# Designing a nanobody against acyl-CoA thioesterase

Target, acyl-CoA thioesterase from a Deltaproteobacteria bacterium: MDAFRHVNNVVYFRWFKIARIAYFEKLGAFKPLPDTTIGPILVETSARYLKALTYPDTISVGVKSIHFSPEKIEQRYLIVSQRKNYACTEGAATIFGYDYKSMKRATIPDQVLKAIEKLEKNH

Starting nanobody, numbered sequentially along the chain: QVQLQESGGGLVQAGGSLRLSCAASGHTSSIFAMGWFRQAPGKEREFVGAIILIAGTTSYADSVKDRFTISRDNAKNTVYLEMNNLKPEDTAVYYCAAELDFDFSFTSPSDVDYWGQGTQVTVSS

Predicted structure:
């Protein structure tokens, strides 16, 4: 249990990362506008462990944006054991717009927010 | 999948210069940052420098600051490491690295999503 709990923590954040990358890729968000240096930056992430996972298992990772505004995007993740068919871990992330040239927080472009709204309506 | 291919390594005398290249192929649109790590014999792989592809903003390890420069050619999906005033302690295998996530923590090997095969740089005294 304790050894698997330690390994499971690292693995859960890797699963969140994979889901987050896939989300933004599907969204097409922050793909280069000509001459833009604004992209996303992950500023906070967390996990809440509900039930332990045991090997072998196949898991599903769900991701959605529960809040999005010019100031930030808040995402939630859900990891579900397919073998046991229950939620085992919840995750969260906070994402800002960031200007990588000036190295300062930036407003999230409206086209990104519109893309998130469209994606989230199509549950 | 992303594949990274380094080139440009070799033998050079101390005080000399080399330019390494790393070409990315495959699903390159998802790459957030690219950079370089190096591993000397008997040592751990260590951060050398990185470039954020959207902005061209660079960062460097203190040991190579002012001697090494990273640049990019977005059209070729290629980054370069220009190494000047080389020292024997720069002798190592140099690895190209790519990170897909945007947490701006590209200084640890554990943050790297894809590695190149490495290219040997040897600096003779």
């Amino acid at each position: 249990m304790d050894a698997f709990r330690h390994v499971n923590n690292v693995v859960y954040f890797r699963w969140f990362k994979i889901a987050r990358i896939a989300y933004f890729e599907k969204l097409g968000a922050f793909k280069p506008l000509p001459d833009t240096t604004i992209g996303p930056i992950l500023v906070e992430t967390s996990a809440r462990y509900l039930k332990a996972l045991t090997y072998p298992d196949t898991i599903s990772v769900g991701v959605k944006s529960i809040h999005f505004s010019p100031e930030k995007i808040e995402q939630r993740y859900l990891i579900v054991s397919q073998r046991k068919n229950y939620a085992c871990t919840e995750g969260a992330a906070t994402i800002f717009g960031y200007d990588y040239k000036s190295m300062k927080r930036a407003t999230i472009p409206d086209q990104v927010l519109k893309a998130i709204e469209k994606l989230e309506k199509n549950h | 999948q992303v594949q990274l291919q380094e080139s440009g390594g070799g033998l050079v005398q101390a005080g000399g210069s080399l330019r390494l290249s790393c070409a990315a192929s495959g699903h390159t649109s998802s790459i957030f940052a690219m950079g370089w790590f190096r591993q000397a014999p008997g040592k751990e792989r260590e951060f050398v420098g990185a470039i954020i592809l959207i902005a061209g903003t660079t960062s460097y390890a203190d040991s190579v600051k002012d001697r090494f420069t990273i640049s990019r050619d977005n059209a070729k999906n290629t980054v370069y490491l220009e190494m000047n005033n080389l020292k024997p302690e720069d002798t190592a295998v140099y690895y190209c690295a790519a990170e897909l996530d945007f947490d701006f923590s590209f200084t640890s090997p554990s943050d790297v999503d894809y590695w190149g095969q490495g290219t040997q740089v040897t600096v003779s005294s």

All structures and binding effects here are computed predictions, not measurements.

## Round 1: His27→Lys

Against the target, the His27→Lys form is predicted to perform on a par with the parent sequence, meaning the best design so far. In CDR1, histidine only grazes target Glu25, whereas lysine forms a salt bridge with it. The cost of desolvating the charges may offset their attraction. His27 stays.

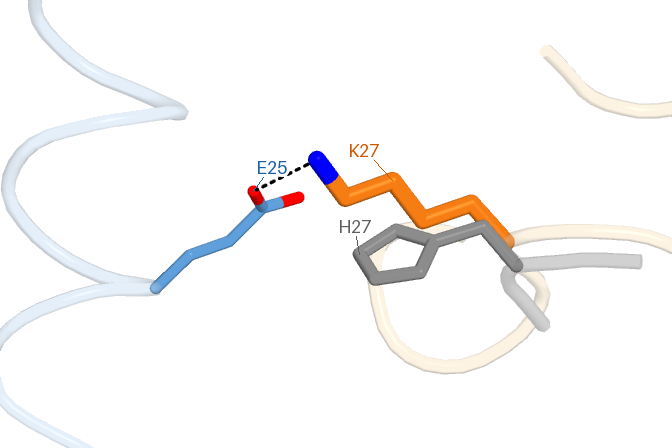
His27→Lys beside target Glu25, with the old side chain gray, the new one orange and the target blue. Each close-up shows one of several predicted models, with close polar atoms joined by dashes; the text counts only contacts that most of the models share.

## Round 2: Ile52→Phe/Phe102→Trp

Ile52→Phe/Phe102→Trp is worth a look, because it is predicted to impair binding severely. Ile52 in CDR2 rests against target Tyr100. Phe102 in CDR3 nestles among target Arg20, Phe24, Pro40, Ile41, Leu42 and Ile95, and shares a backbone hydrogen bond with Leu42. The mutant has no reliable binding geometry and is dropped. Crowding is plausible, but either enlargement could be responsible.

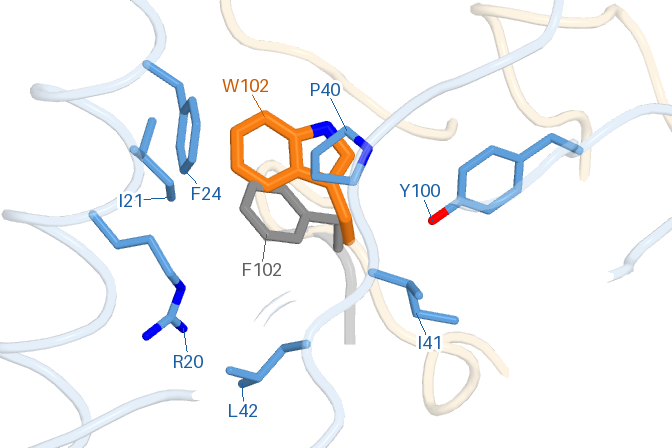
Phe102→Trp among target Arg20, Phe24, Pro40, Ile41 and Leu42.

## Round 3: Thr57→Met/Phe102→Trp

Should the binder carry Thr57→Met/Phe102→Trp, its predicted affinity falls sharply. Again no dependable complex emerges, and the parent sequence stands. Tryptophan is the common suspect, though it is not tested alone: methionine also removes the hydroxyl of Thr57, a CDR2 residue that hydrogen-bonds to the backbone of target Tyr100.

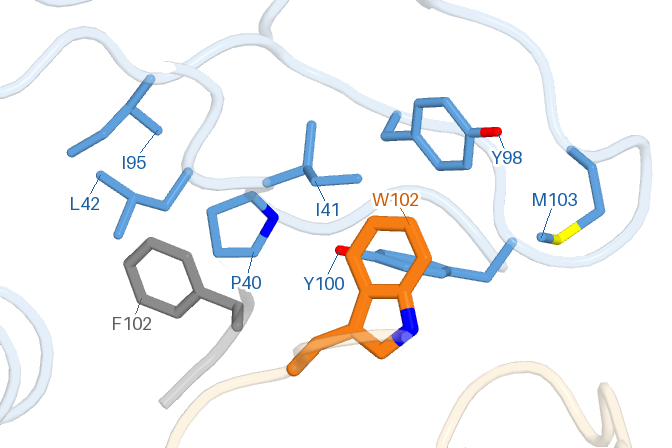
Phe102→Trp laid onto the parent's pose, near target Pro40, Ile41, Leu42 and Ile95.

## Round 4: Ala55→Gly/Phe104→Ser

Ala55→Gly/Phe104→Ser yields a binder modelled as roughly equivalent to the parent sequence. Glycine in CDR2 loosens contact with target Thr37, Tyr100 and Lys101. Serine in CDR3 gives up target Met103 and merely brushes target Ile41. Binder Ile54 gains packing against target Ile38, which may compensate. Neither mutation is kept.

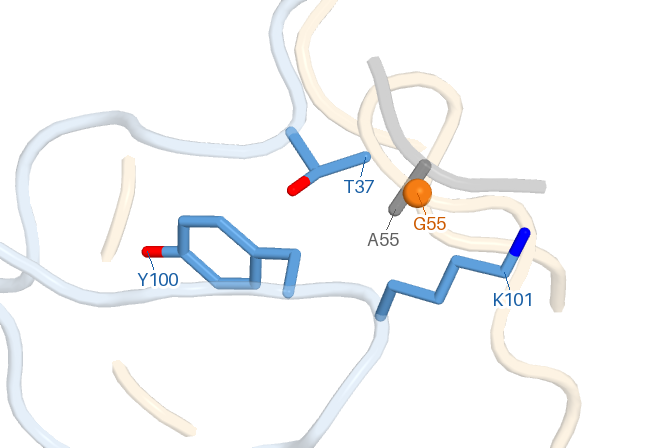
Ala55→Gly beside target Thr37, Tyr100 and Lys101.

## Round 5: Ser29→Gly

The Ser29→Gly form is expected to bind about as well as the parent sequence. This CDR1 serine only skims target Lys31, and glycine makes no lasting contact, so there seems little to lose. Ser29 remains.

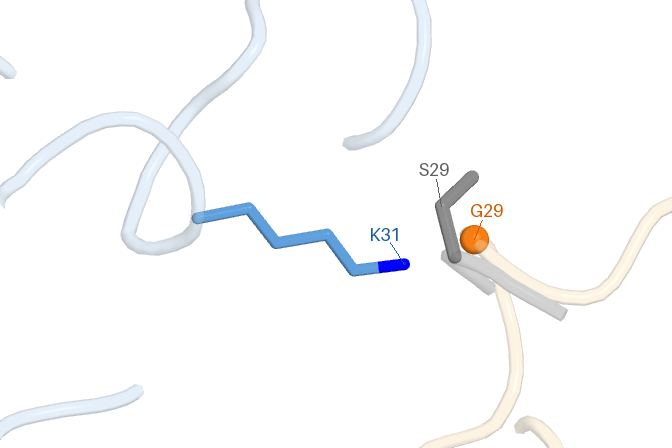
Ser29→Gly near target Lys31.

## Round 6: Ile52→Gly

Ile52→Gly deserves attention, because it greatly weakens predicted binding. Glycine deletes the side chain that meets target Tyr100, and the binder can no longer be placed with confidence. Lost hydrophobic packing, perhaps with a floppier CDR2, is a likely cause. Ile52 is retained.

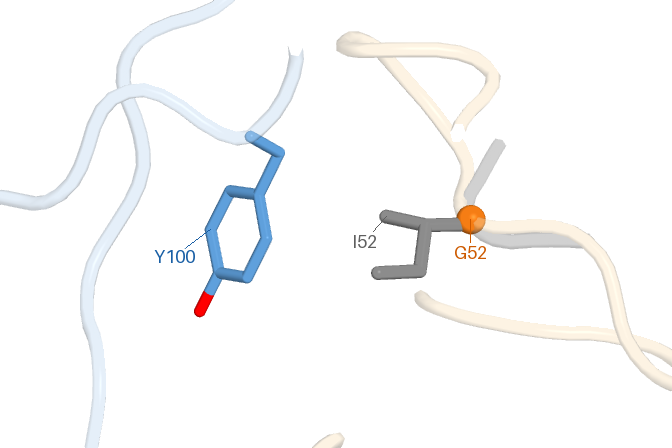
Ile52→Gly laid onto the parent's pose, beside target Tyr100.

## Round 7: Ser30→Asn/Phe32→His

Should the binder carry Ser30→Asn/Phe32→His, its affinity is expected to rise. In CDR1, asparagine turns serine's glancing contact with target Glu25 into a hydrogen bond, while histidine lies against target Tyr100 as phenylalanine does. The new bond is a tempting explanation, but the two effects cannot be separated. Both mutations enter the parent sequence.

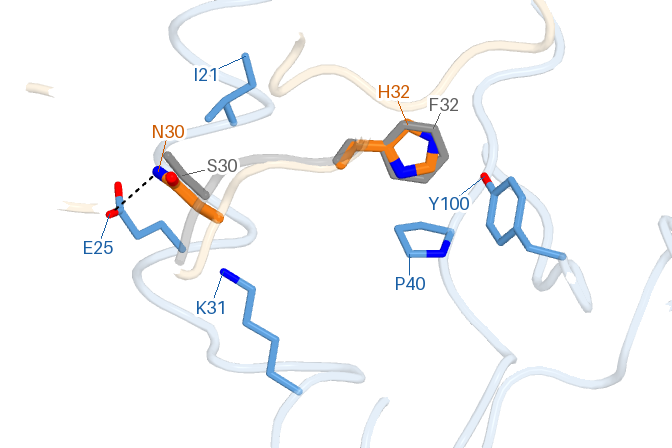
Ser30→Asn/Phe32→His with target Ile21, Glu25 and Tyr100.

## Round 8: Asp103→Gly

Asp103→Gly, applied to this binder, yields tighter predicted binding. The CDR3 aspartate now only brushes target Ile41 and Leu42, and glycine touches target Ile41 and Tyr100 just as lightly, so contacts do not explain the gain. Removing a charge near hydrophobic residues, or freeing the loop's backbone, might help. Gly103 is carried forward.

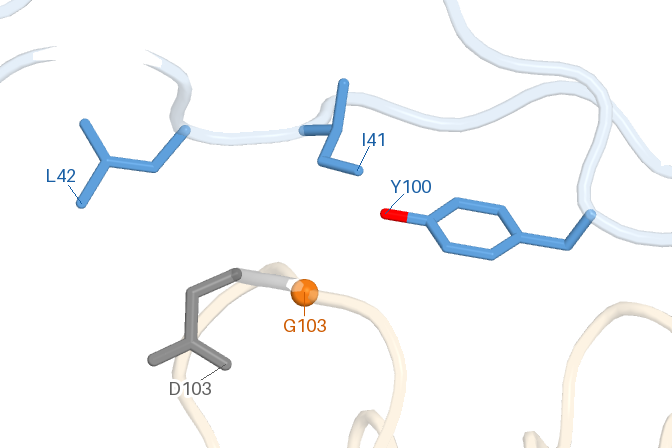
Asp103→Gly near target Ile41, Leu42 and Tyr100.

## Round 9: Phe104→Ile

Against the target, the Phe104→Ile form is predicted to outperform the parent sequence. Phenylalanine at this stage contacts target Ile41, Tyr98 and Met103; isoleucine keeps the last two and trades Ile41 for Tyr100. Binder Glu99 also gains a salt bridge with target Lys17. A compact, branched side chain may fit this patch better than a flat ring. Ile104 is adopted.

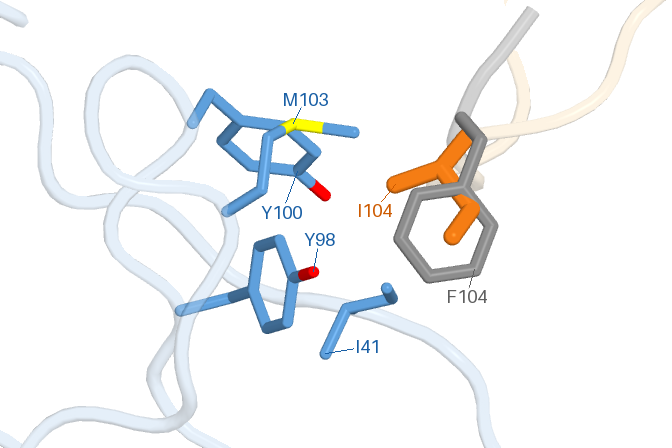
Phe104→Ile among target Ile41, Tyr98, Tyr100 and Met103.

## Round 10: His32→Tyr

His32→Tyr merits a look, because it badly impairs modelled binding. Both rings lie against target Tyr100, but the salt bridge from binder Glu99 to target Lys17 disappears. The contacts leave the size of the drop unclear. Since phenylalanine also fits here, tyrosine's extra hydroxyl may be hard to accommodate. His32 stays.

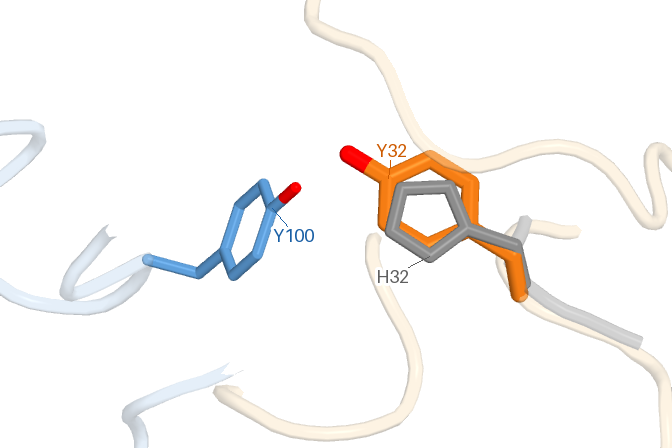
His32→Tyr beside target Tyr100.

## Round 11: Phe102→Thr

Should the binder carry Phe102→Thr, its computed affinity drops steeply. Threonine keeps the backbone hydrogen bond to target Leu42 and the packing against Pro40, even adding a hydrogen bond to Pro40's backbone. However, it loses target Arg20, Phe24 and Ile41. A polar bond apparently cannot replace a filled pocket, and the mutation is discarded.

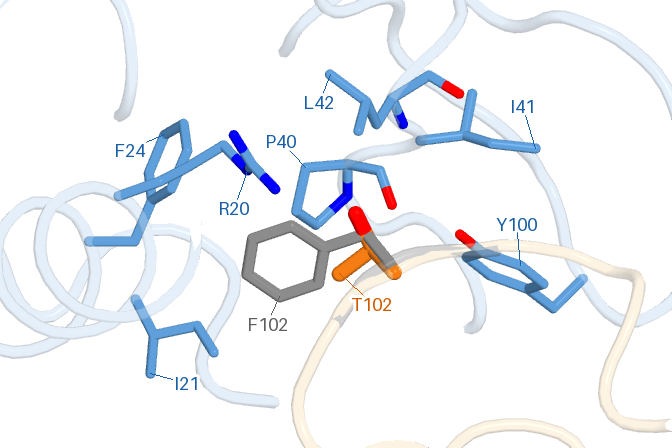
Phe102→Thr with target Arg20, Phe24, Pro40, Ile41 and Leu42.

## Round 12: Leu100→Asn/Phe102→Ser

Leu100→Asn/Phe102→Ser yields what is predicted to be a much looser binder. In the parent sequence, binder Leu100 leans on target Ile21 while binder Phe102 fills its pocket. With both CDR3 residues polar, no trustworthy pose is found. Lost hydrophobic burial is the likely reason, though each mutation's share is unknown. Neither is kept.

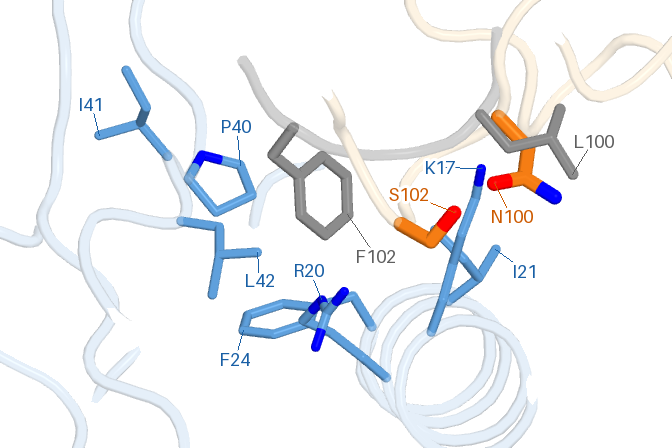
Leu100→Asn/Phe102→Ser laid onto the parent's pose, near target Arg20, Ile21, Phe24 and Pro40.

## Round 13: Phe102→Met

The Phe102→Met form is predicted to bind worse than the parent sequence, though the loss is smaller than with threonine. Methionine preserves packing with target Arg20, Phe24, Pro40 and Ile41, keeps the backbone bond to Leu42, and adds packing there. Its flexible chain probably fills the pocket less well than a rigid ring. Phe102 remains.

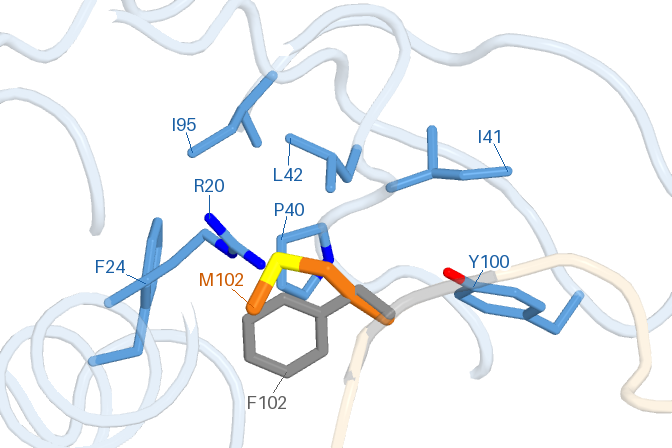
Phe102→Met among target Arg20, Phe24, Pro40, Ile41 and Leu42.

## Round 14: Asp111→Phe

Asp111→Phe is worth noting, because it hardly moves predicted binding. Either CDR3 side chain only grazes target Lys17, suggesting a peripheral position. Binder Glu99 loses its salt bridge to that lysine at no evident cost, so the same loss is unlikely to explain round 10 by itself. The parent sequence is unchanged.

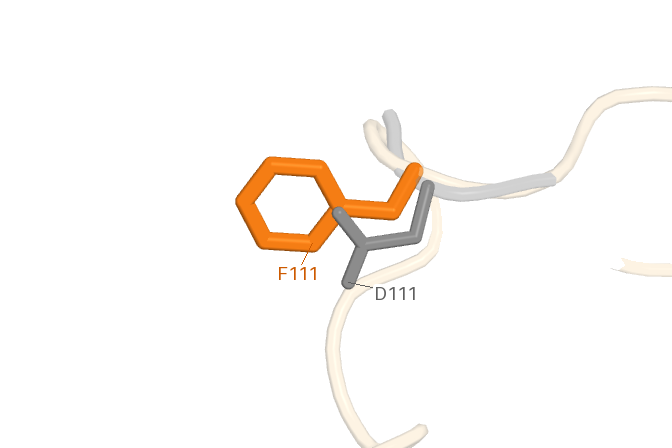
Asp111→Phe, with no target residue close enough to draw.

## Round 15: Ser105→Asp

Should the binder carry Ser105→Asp, its predicted affinity rises. Neither residue at this CDR3 position holds a stable target contact, and the bridge from binder Glu99 to target Lys17 is lost, so the contacts offer no explanation. Loop shape or longer-range electrostatics may be involved. Asp105 joins the parent sequence.

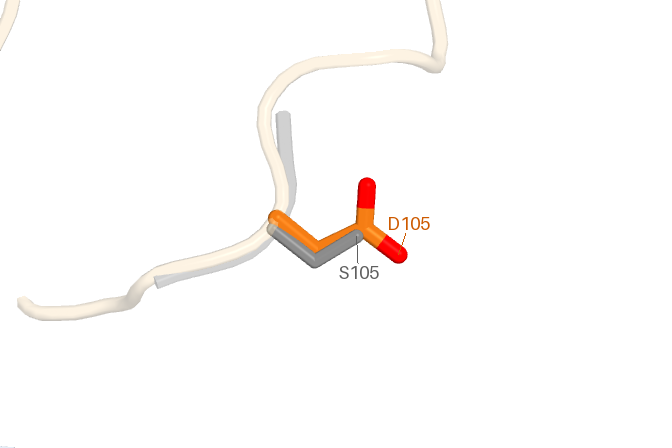
Ser105→Asp, with no target residue close enough to draw.

## Round 16: Phe102→Asp

Phe102→Asp, applied to this binder, yields far weaker modelled binding. Aspartate retains only target Pro40, losing Arg20, Phe24, Ile41 and the backbone bond to Leu42. A short, charged side chain probably suits this largely hydrophobic pocket poorly, despite the nearby arginine. The mutation is dropped.

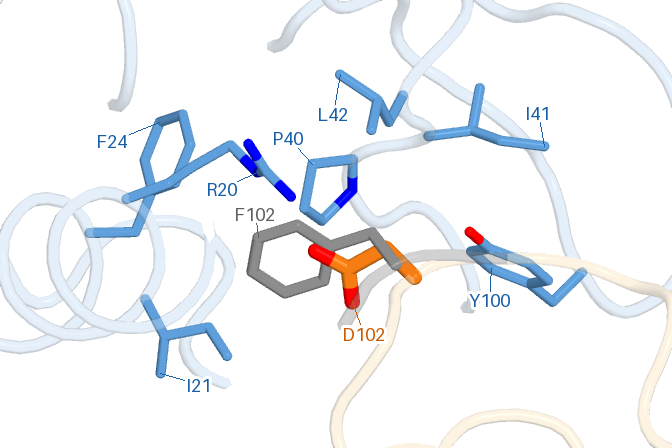
Phe102→Asp with target Arg20, Phe24, Pro40, Ile41 and Leu42.

## Round 17: Asp101→Asn

Against the target, the Asp101→Asn form is predicted to perform worse than the parent sequence. This CDR3 residue still rests against target Lys17, but its salt bridge with target Arg20 becomes a hydrogen bond, and binder Phe102 loses its packing against that arginine. Since the shapes are similar, the charge seems to matter, perhaps by holding the arginine beside the ring. Asp101 stays.

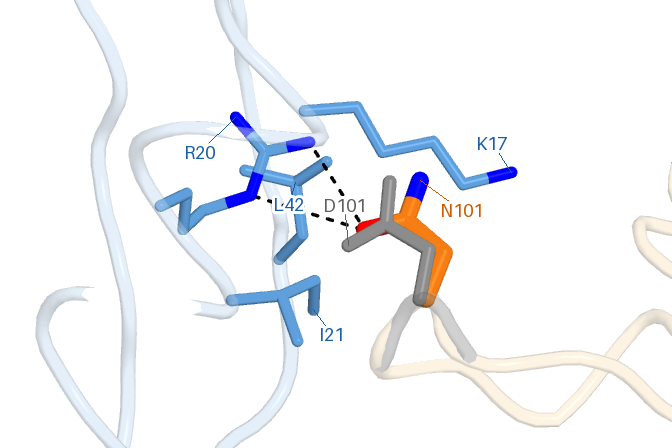
Asp101→Asn near target Lys17, Arg20, Ile21 and Leu42.

## The final design

The best design comes from round 15 and carries Ser30→Asn/Phe32→His/Asp103→Gly/Phe104→Ile/Ser105→Asp. It is predicted to bind far better than the start, with a confidently modelled interface.

Final sequence: QVQLQESGGGLVQAGGSLRLSCAASGHTSNIHAMGWFRQAPGKEREFVGAIILIAGTTSYADSVKDRFTISRDNAKNTVYLEMNNLKPEDTAVYYCAAELDFGIDFTSPSDVDYWGQGTQVTVSS

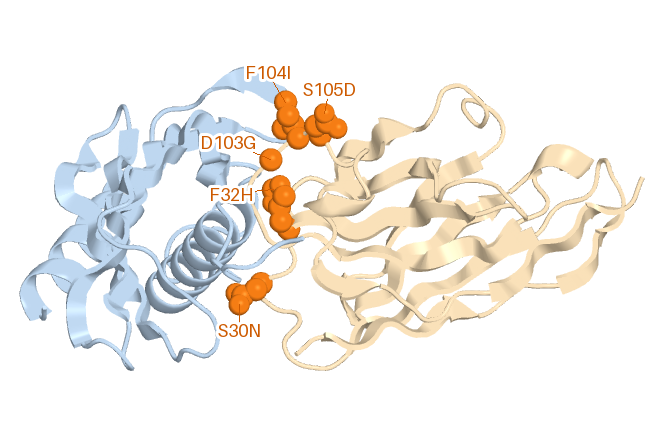
The whole final complex, with the target pale blue, the binder pale orange and side chains that differ from the start as orange spheres.

## What this target wants from a binder

The predictions favor phenylalanine at binder position 102, seated among target Arg20, Phe24, Pro40 and Ile41, with its backbone bonded to Leu42. Beside it, they favor a negative charge at 101 to pair with target Arg20. The best design also retains binder Leu100 against target Ile21 and a salt bridge from binder Asp113 to target Lys17, though neither is tested alone.

Target Tyr100 is a second hub, surrounded by binder His32, Ile52, Ile54, Ala55, Thr57 and Ile104. Here the predictions favor branched hydrophobic side chains at 52 and 104. They also favor His32 together with binder Asn30, which hydrogen-bonds to target Glu25. Glycine at 103 and aspartate at 105 appear to help the binder indirectly.

The predictions argue against small, polar or flexible replacements at binder position 102, and probably tryptophan too, as well as glycine at 52, tyrosine at 32 and loss of the charge at 101. An extra salt bridge, as from binder Lys27, need not improve predicted binding, so preserving the packing at the two hubs comes first.